The binder covers a patch of loops and neighboring helices on a PemK/MazF family toxin, part of a type II toxin-antitoxin system from unclassified Candidatus Riflebacteria. This surface mixes nonpolar side chains with charged and polar ones.

Target sequence, possibly a single domain: MTRIKRGSVVLVEVVFSSGFGAKLRPALVISTSEYNKNRGEVIVSGITSNTKQLHDGDTVISEWEKAGLKVPSLATAILQTVKKDRIQKCLGQIDELDFARIEKNISAVIGFSIADKK

Starting nanobody (VHH): EVQLVESGGGLVQPGGSLRLSCAASDYLSNFAWTGWYRQAPGKGREFVAAIFSSGRTGYADSVKGRFTISRDNSKNTVYLQMNSLRAEDTAVYYCAAVLVSRVPKIYWGQGTQVTVSS

Predicted starting complex, target first:
């Protein structure tokens, strides 16, 4: 877990709503290095391979293979704060251009005004 | 609008080969990647192979070493060479392409049937 940072693509253990069983789901770490360093949690955006149904805030991950994903995937605006011990594996890092698009799309859904300074 | 038209499907014996083609109505360079999915009766659509604008390729584990994706940019056409075909490869094969945009856009072809039967 020593490589978890903003932009890391990770597998997170998610407990089913029934309370029985758990599933590993890919997710994107969006919290800052400072937040991640000083807390027992990180903030993640869910990743799905369900490319047939697109929702507001979804971003197609163009460079999914380089990010460590095995199939074409979407980053969603479904955000969660998760404990670090629920992160089972780091798959890779999101491409910089993909991340910029993801940030913009998430910001729009949650209503933030983000300056285009980059 | 982007249109994708598949061809080359058919009936083939186990161990045989087929080559699928996907003609795009736009330049291949306008897509982050172009590729193939397949869907067997009663099953979900599954990823098969992709070729990125860079020329890098990605394959599902079930087809690695047997299928090869390639392209001809001058003809806006992507190919899937399928060798050593097996009964479990029987499916409708769909061409897919992804435009990089603020709104996720995945384009699908109509599909071409591949049947592997003795």
């Amino acid at each position: 877990m020593t490589r978890i940072k903003r932009g890391s693509v990770v597998l997170v253990e998610v407990v089913f709503s029934s309370g029985f069983g758990a599933k590993l789901r890919p997710a994107l770490v969006i919290s800052t290095s400072e937040y991640n360093k000083n807390r027992g949690e990180v903030i993640v955006s869910g990743i799905t391979s369900n490319t047939k149904q697109l929702h507001d805030g979804d971003t197609v991950i163009s460079e999914w293979e380089k990010a460590g994903l095995k199939v074409p995937s979407l980053a969603t605006a479904i955000l969660q704060t998760v404990k670090k011990d629920r992160i089972q594996k780091c798959l890779g890092q999101i491409d910089e251009l993909d991340f910029a698009r993801i940030e913009k799309n998430i910001s729009a859904v949650i209503g933030f005004s983000i300056a285009d300074k980059k | 609008e982007v249109q994708l038209v598949e061809s080359g499907g058919g009936l083939v014996q186990p161990g045989g080969s087929l080559r699928l083609s996907c003609a795009a109505s736009d330049y291949l360079s306008n897509f982050a990647w172009t590729g193939w999915y397949r869907q067997a009766p009663g099953k979900g659509r599954e990823f098969v192979a992709a070729i990125f604008s860079s020329g890098r390729t990605g394959y599902a584990d079930s087809v690695k070493g047997r299928f090869t994706i390639s392209r001809d940019n001058s003809k806006n056409t992507v190919y899937l060479q399928m060798n050593s075909l097996r009964a479990e490869d029987t499916a409708v094969y769909y061409c897919a392409a992804v435009l990089v945009s603020r709104v996720p856009k995945i384009y699908w072809g109509q599909g071409t049937q591949v049947t592997v039967s003795s």

Numbering runs sequentially along each chain rather than following an antibody scheme. All structures and binding effects here are computed, and none is an experimental finding. Each candidate adds mutations to the best nanobody so far, called the parent, and is compared with it.

Problem: What do V100I and I106F do in CDR3?

Solution: Computed binding goes up, and both mutations carry forward. Phe106 keeps isoleucine's contacts with target Thr51 and Val60 and also reaches Pro72. Position 100 goes from grazing the target to no steady contact. The broader ring plausibly covers more nonpolar surface, though neither mutation is tested alone.

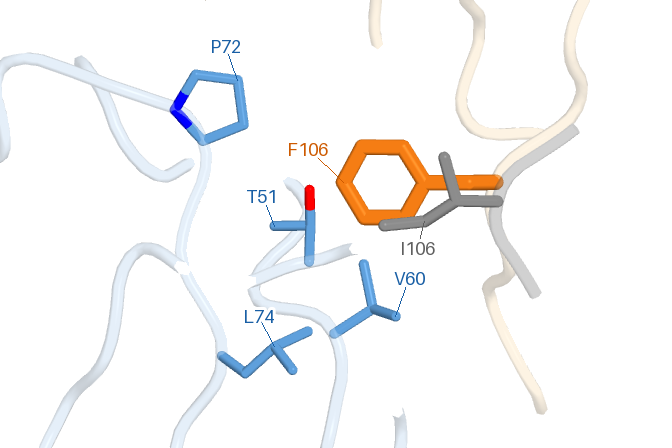
I106F beside target Thr51, Val60, Pro72 and Leu74, with the old side chain gray, the new one orange and target residues blue. In every panel, a dashed line is a polar contact in that particular model; the text counts only contacts that most of the models share.

Problem: How do R102E and P104Y, also in CDR3, fare?

Solution: Predicted binding is much weaker, with no reliable pose. In the parent, Pro104 rests against target Val60 and Arg101, while Arg102 only brushes that arginine. A bulky tyrosine may not fit, or the charge reversal may disturb the loop.

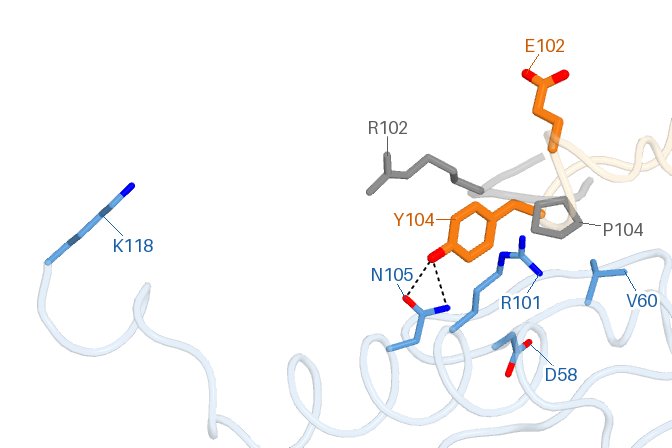
P104Y and R102E with target Asp58, Val60, Arg101 and Asn105.

Problem: What follows from W33L in CDR1 with F106L in CDR3?

Solution: The candidate is predicted to bind far worse and cannot be placed with confidence. The parent's Trp33 lies against target Trp64 and Pro72, and its Phe106 meets Pro72 too. Leucines stay hydrophobic but lack the flat faces that probably suit these rings.

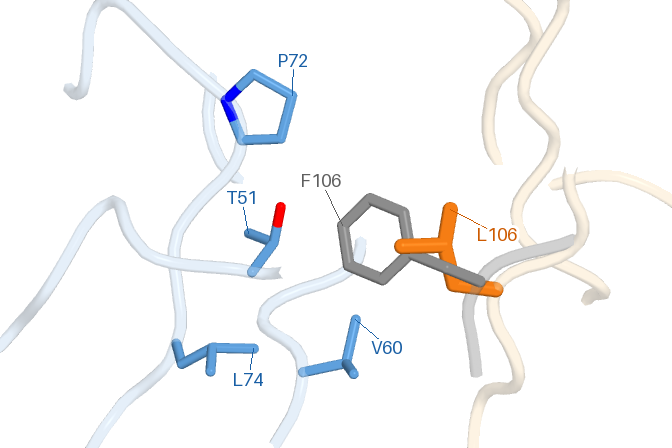
F106L laid onto the parent's pose, near target Thr51, Val60, Pro72 and Leu74.

Problem: What is the effect of R56K and G58A in CDR2?

Solution: The pair is predicted to be advantageous and joins the parent. Lys56 preserves the salt bridge to target Glu65 and lies along that residue, whereas arginine lay against the like-charged Lys66. Ala58 adds a methyl group against target Trp64, where glycine made no steady contact. Either change could help.

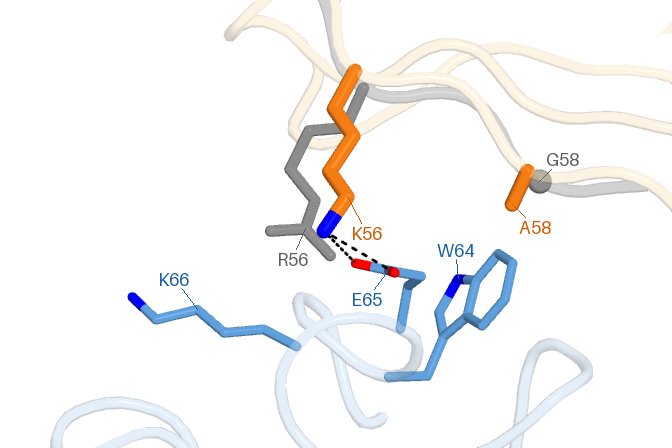
R56K and G58A with target Trp64, Glu65 and Lys66.

Problem: What happens with F52N in CDR2 and K105R in CDR3?

Solution: Computed binding drops sharply, and no dependable pose emerges. The parent's Phe52 covers target Trp64 and Glu65, while Lys105 hardly reaches Val60. Replacing a well-packed ring with a small polar amide seems the likelier cause.

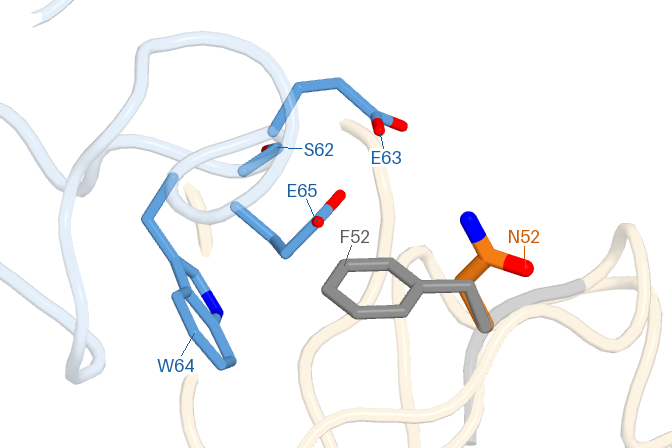
F52N laid onto the parent's pose, near target Ser62, Glu63, Trp64 and Glu65.

Problem: How does CDR3 respond to P104S and F106I?

Solution: Predicted binding is far weaker. Ser104 only skims target Leu54 and Val60, and Ile106 falls short of Pro72. Backbone hydrogen bonds from binder Ser101 and Arg102 to target Arg101 disappear. Binder Tyr37 gains a hydrogen bond to target Thr51, and Val103 meets target Arg101, but these apparently cannot offset the thinner packing.

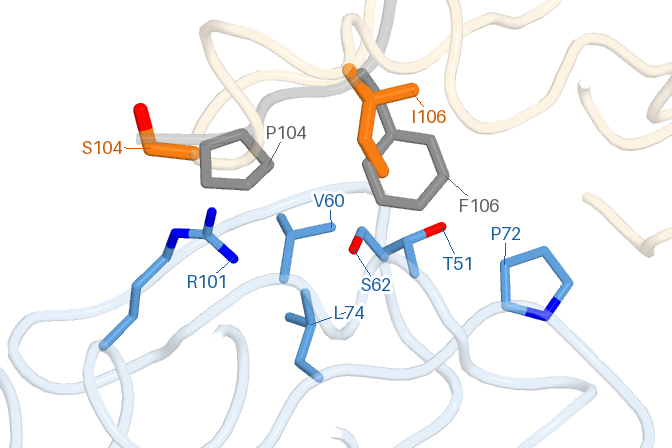
F106I and P104S with target Thr51, Val60, Pro72 and Arg101.

Problem: What comes of W33V in CDR1 and S101W in CDR3?

Solution: The pair is predicted to be very damaging and leaves the pose uncertain. Valine is probably too short to replace Trp33 against target Trp64 and Pro72. Binder Ser101 bonds to target Arg101 through its backbone, so a larger side chain offers no obvious gain.

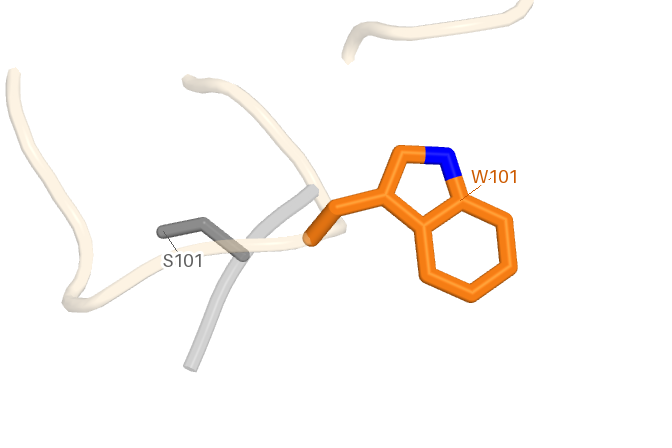
S101W laid onto the parent's pose, with no target residue close enough to draw.

Problem: What do W33F in CDR1 and R102Q in CDR3 change?

Solution: This candidate is predicted to bind much worse, again without a trustworthy pose. Glutamine removes a positive charge near target Lys104 and could in principle keep the backbone bond to target Arg101. Suspicion therefore falls on position 33, where even another aromatic may not replace tryptophan's larger ring system.

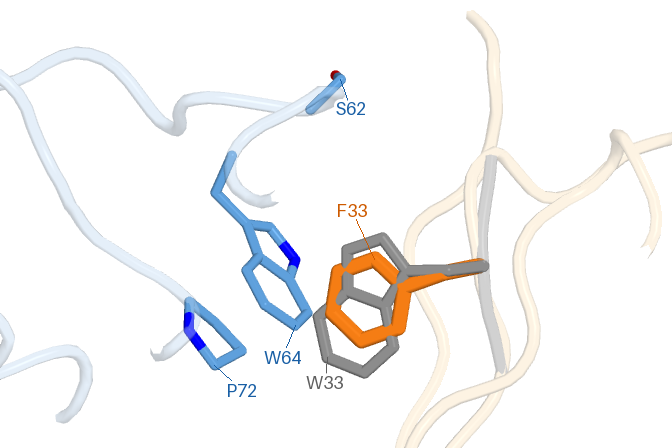
W33F laid onto the parent's pose, near target Ser62, Trp64 and Pro72.

Problem: How do P104G and F106G affect CDR3?

Solution: Computed binding goes down steeply, and the nanobody has no convincing placement. Glycines remove the side chains that cover target Val60 and its surroundings. They probably also loosen the loop, making it costlier to hold in a binding shape.

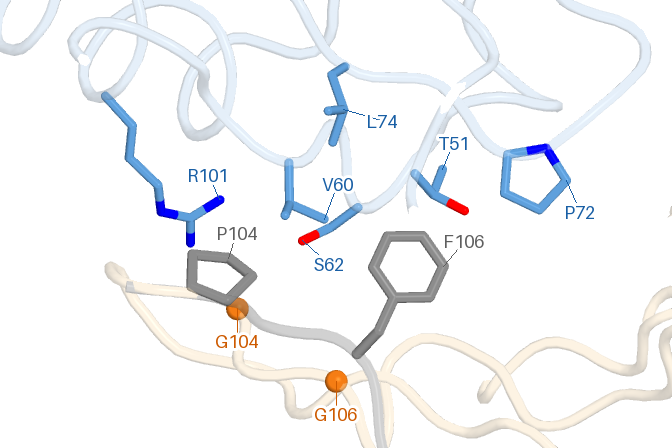
F106G and P104G laid onto the parent's pose, near target Thr51, Val60, Pro72 and Arg101.

Problem: What results from F52M in CDR2 and P104W in CDR3?

Solution: Predicted binding is much weaker. Met52 retains the contacts with target Trp64 and Glu65, but Trp104, despite its size, merely grazes Leu54 and Val60. The loop loses its backbone bonds to target Arg101, while binder Val103 settles against that residue and Ser62. This suggests CDR3 shifts to accommodate the bulk.

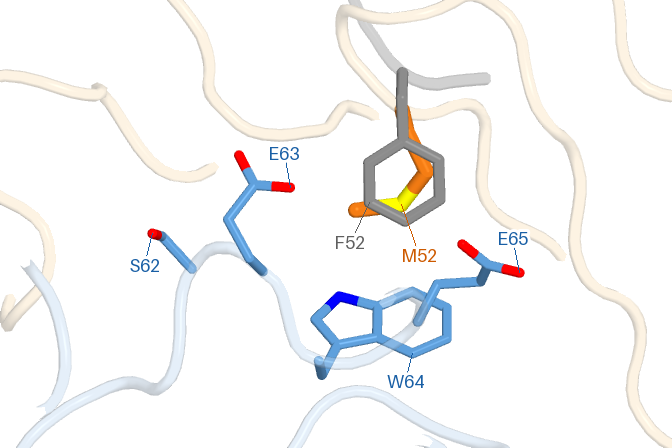
F52M with target Ser62, Glu63, Trp64 and Glu65.

Problem: What about A32R in CDR1 with V98I in CDR3?

Solution: Together they are predicted to be highly damaging, and no firm pose is found. The parent's Ala32 sits at the fringe of target Ser62 and Glu63, and its Val98 presses on Val60. Both replacements are larger, so crowding is possible, but the contacts do not settle the cause.

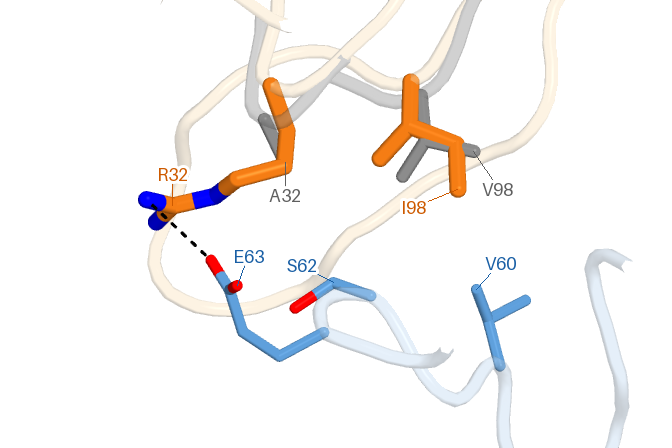
A32R and V98I with target Val60, Ser62 and Glu63.

Problem: How do K105R and F106L behave together in CDR3?

Solution: Computed binding goes down. Arg105, like lysine, only brushes target Val60, while Leu106 keeps Thr51 but loses Val60 and Pro72. The loss is milder than when either mutation accompanies W33L or F52N, which hints that those partners drive the larger falls.

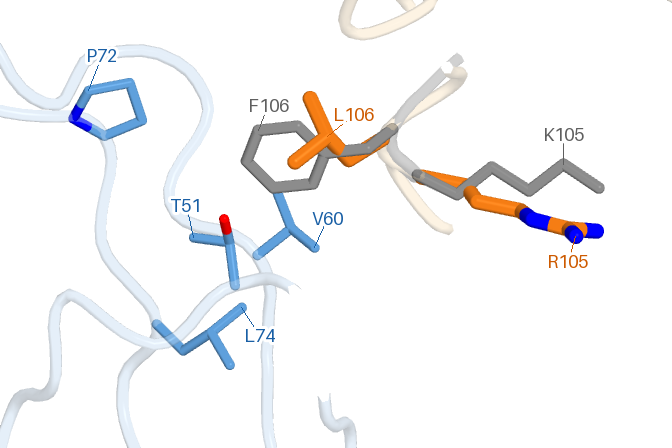
F106L and K105R with target Thr51, Val60, Pro72 and Leu74.

Problem: What is the outcome of S53R in CDR2 and P104N in CDR3?

Solution: The candidate is predicted to bind better and becomes the parent. Asn104 hydrogen-bonds to the backbone of target Asp58 and Val60 and rests on Thr59, while binder Phe106 now reaches target Leu74. The backbone bonds to target Arg101 vanish, so they appear dispensable. Position 53 makes no steady contact before or after, making the asparagine the likelier contributor.

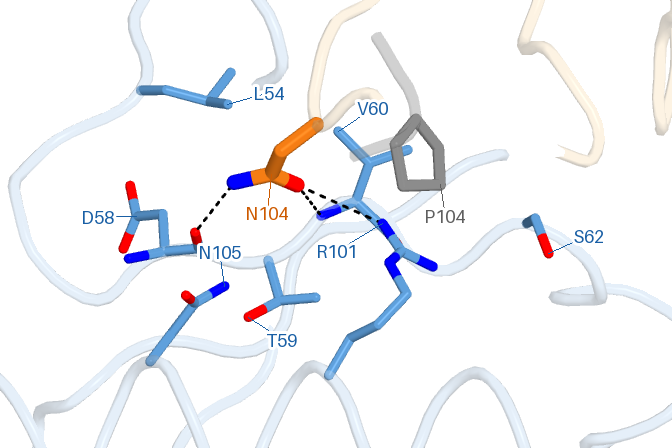
P104N with target Asp58, Thr59, Val60 and Arg101.

Problem: What happens with F52V in CDR2 and L99D in CDR3?

Solution: Predicted binding is far weaker. Val52 keeps target Trp64 but loses Glu65, and position 99 remains without steady contact. Binder Phe47 leaves Trp64, while Tyr37 and Phe106 leave Pro72, although Tyr37 gains a hydrogen bond to Thr51. The smaller side chain or the new charge may unsettle the whole aromatic cluster.

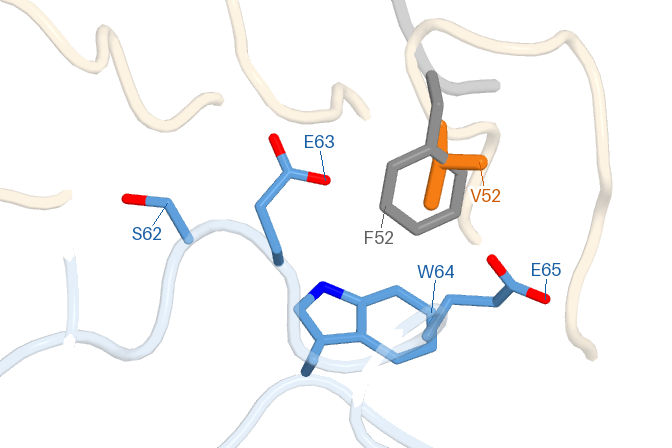
F52V with target Ser62, Glu63, Trp64 and Glu65.

Problem: How do F52Y and K56Y fare in CDR2?

Solution: The candidate is predicted to bind far worse, with its placement unresolved. Tyr56 cannot form lysine's salt bridge to target Glu65, and Tyr52 adds a hydroxyl to a ring that sits against Trp64 and Glu65. Either could be responsible.

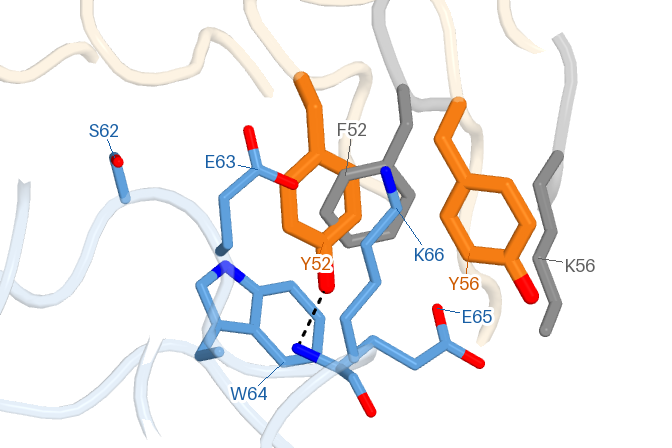
F52Y and K56Y with target Glu63, Trp64, Glu65 and Lys66.

Problem: What do A58R in CDR2 and N104D in CDR3 do?

Solution: Computed binding falls a long way. Arg58 keeps target Trp64 and adds a salt bridge to Glu65, but Asp104 loses asparagine's hydrogen bonds and only skims Leu54 and Val60. Binder Val98 also leaves target Ser62. Aspartate's charged side chain cannot donate hydrogen bonds and may be repelled by target Asp58, plausibly outweighing the new bridge.

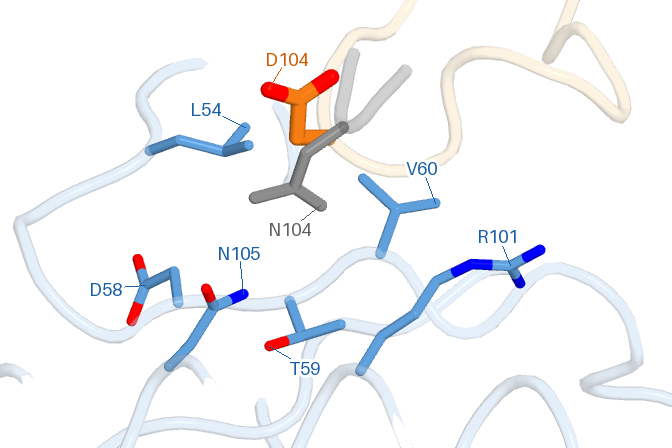
N104D with target Leu54, Asp58, Thr59 and Val60.

The best design carries S53R, R56K, G58A, V100I, P104N and I106F. It is predicted to bind far better than the starting nanobody, with moderate confidence in the modelled interface.

Final sequence: EVQLVESGGGLVQPGGSLRLSCAASDYLSNFAWTGWYRQAPGKGREFVAAIFRSGKTAYADSVKGRFTISRDNSKNTVYLQMNSLRAEDTAVYYCAAVLISRVNKFYWGQGTQVTVSS

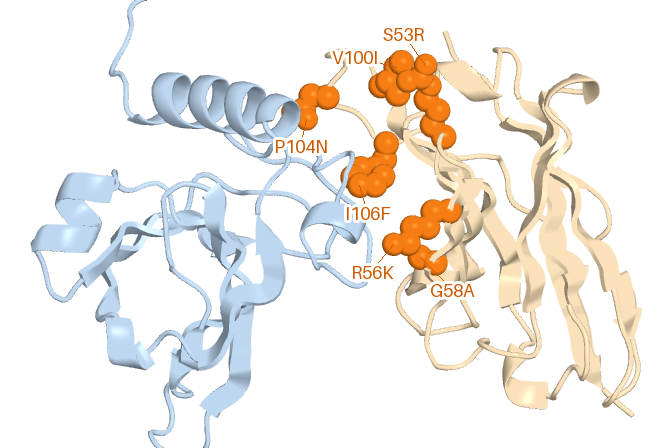
The final complex, with the target pale blue, the binder pale orange and side chains that differ from the start as orange spheres.

The predictions favor an aromatic cluster around target Trp64 and Pro72, built from binder Trp33, Phe52 and the framework residues Tyr37 and Phe47, with small alanines at 50 and 58. Binder Lys56 supplies a positive charge for target Glu65. In CDR3, they favor a compact Val98 against target Val60, a neutral hydrogen-bonding Asn104 facing the backbone of target Asp58 and Val60, and a broad Phe106 spanning target Thr51, Val60, Pro72 and Leu74.

They disfavor replacing Trp33 or Phe52, shrinking Phe106, and putting a bulky aromatic, glycine, serine or aspartate at 104. Because every candidate changes two positions, these preferences remain inferences from paired mutations.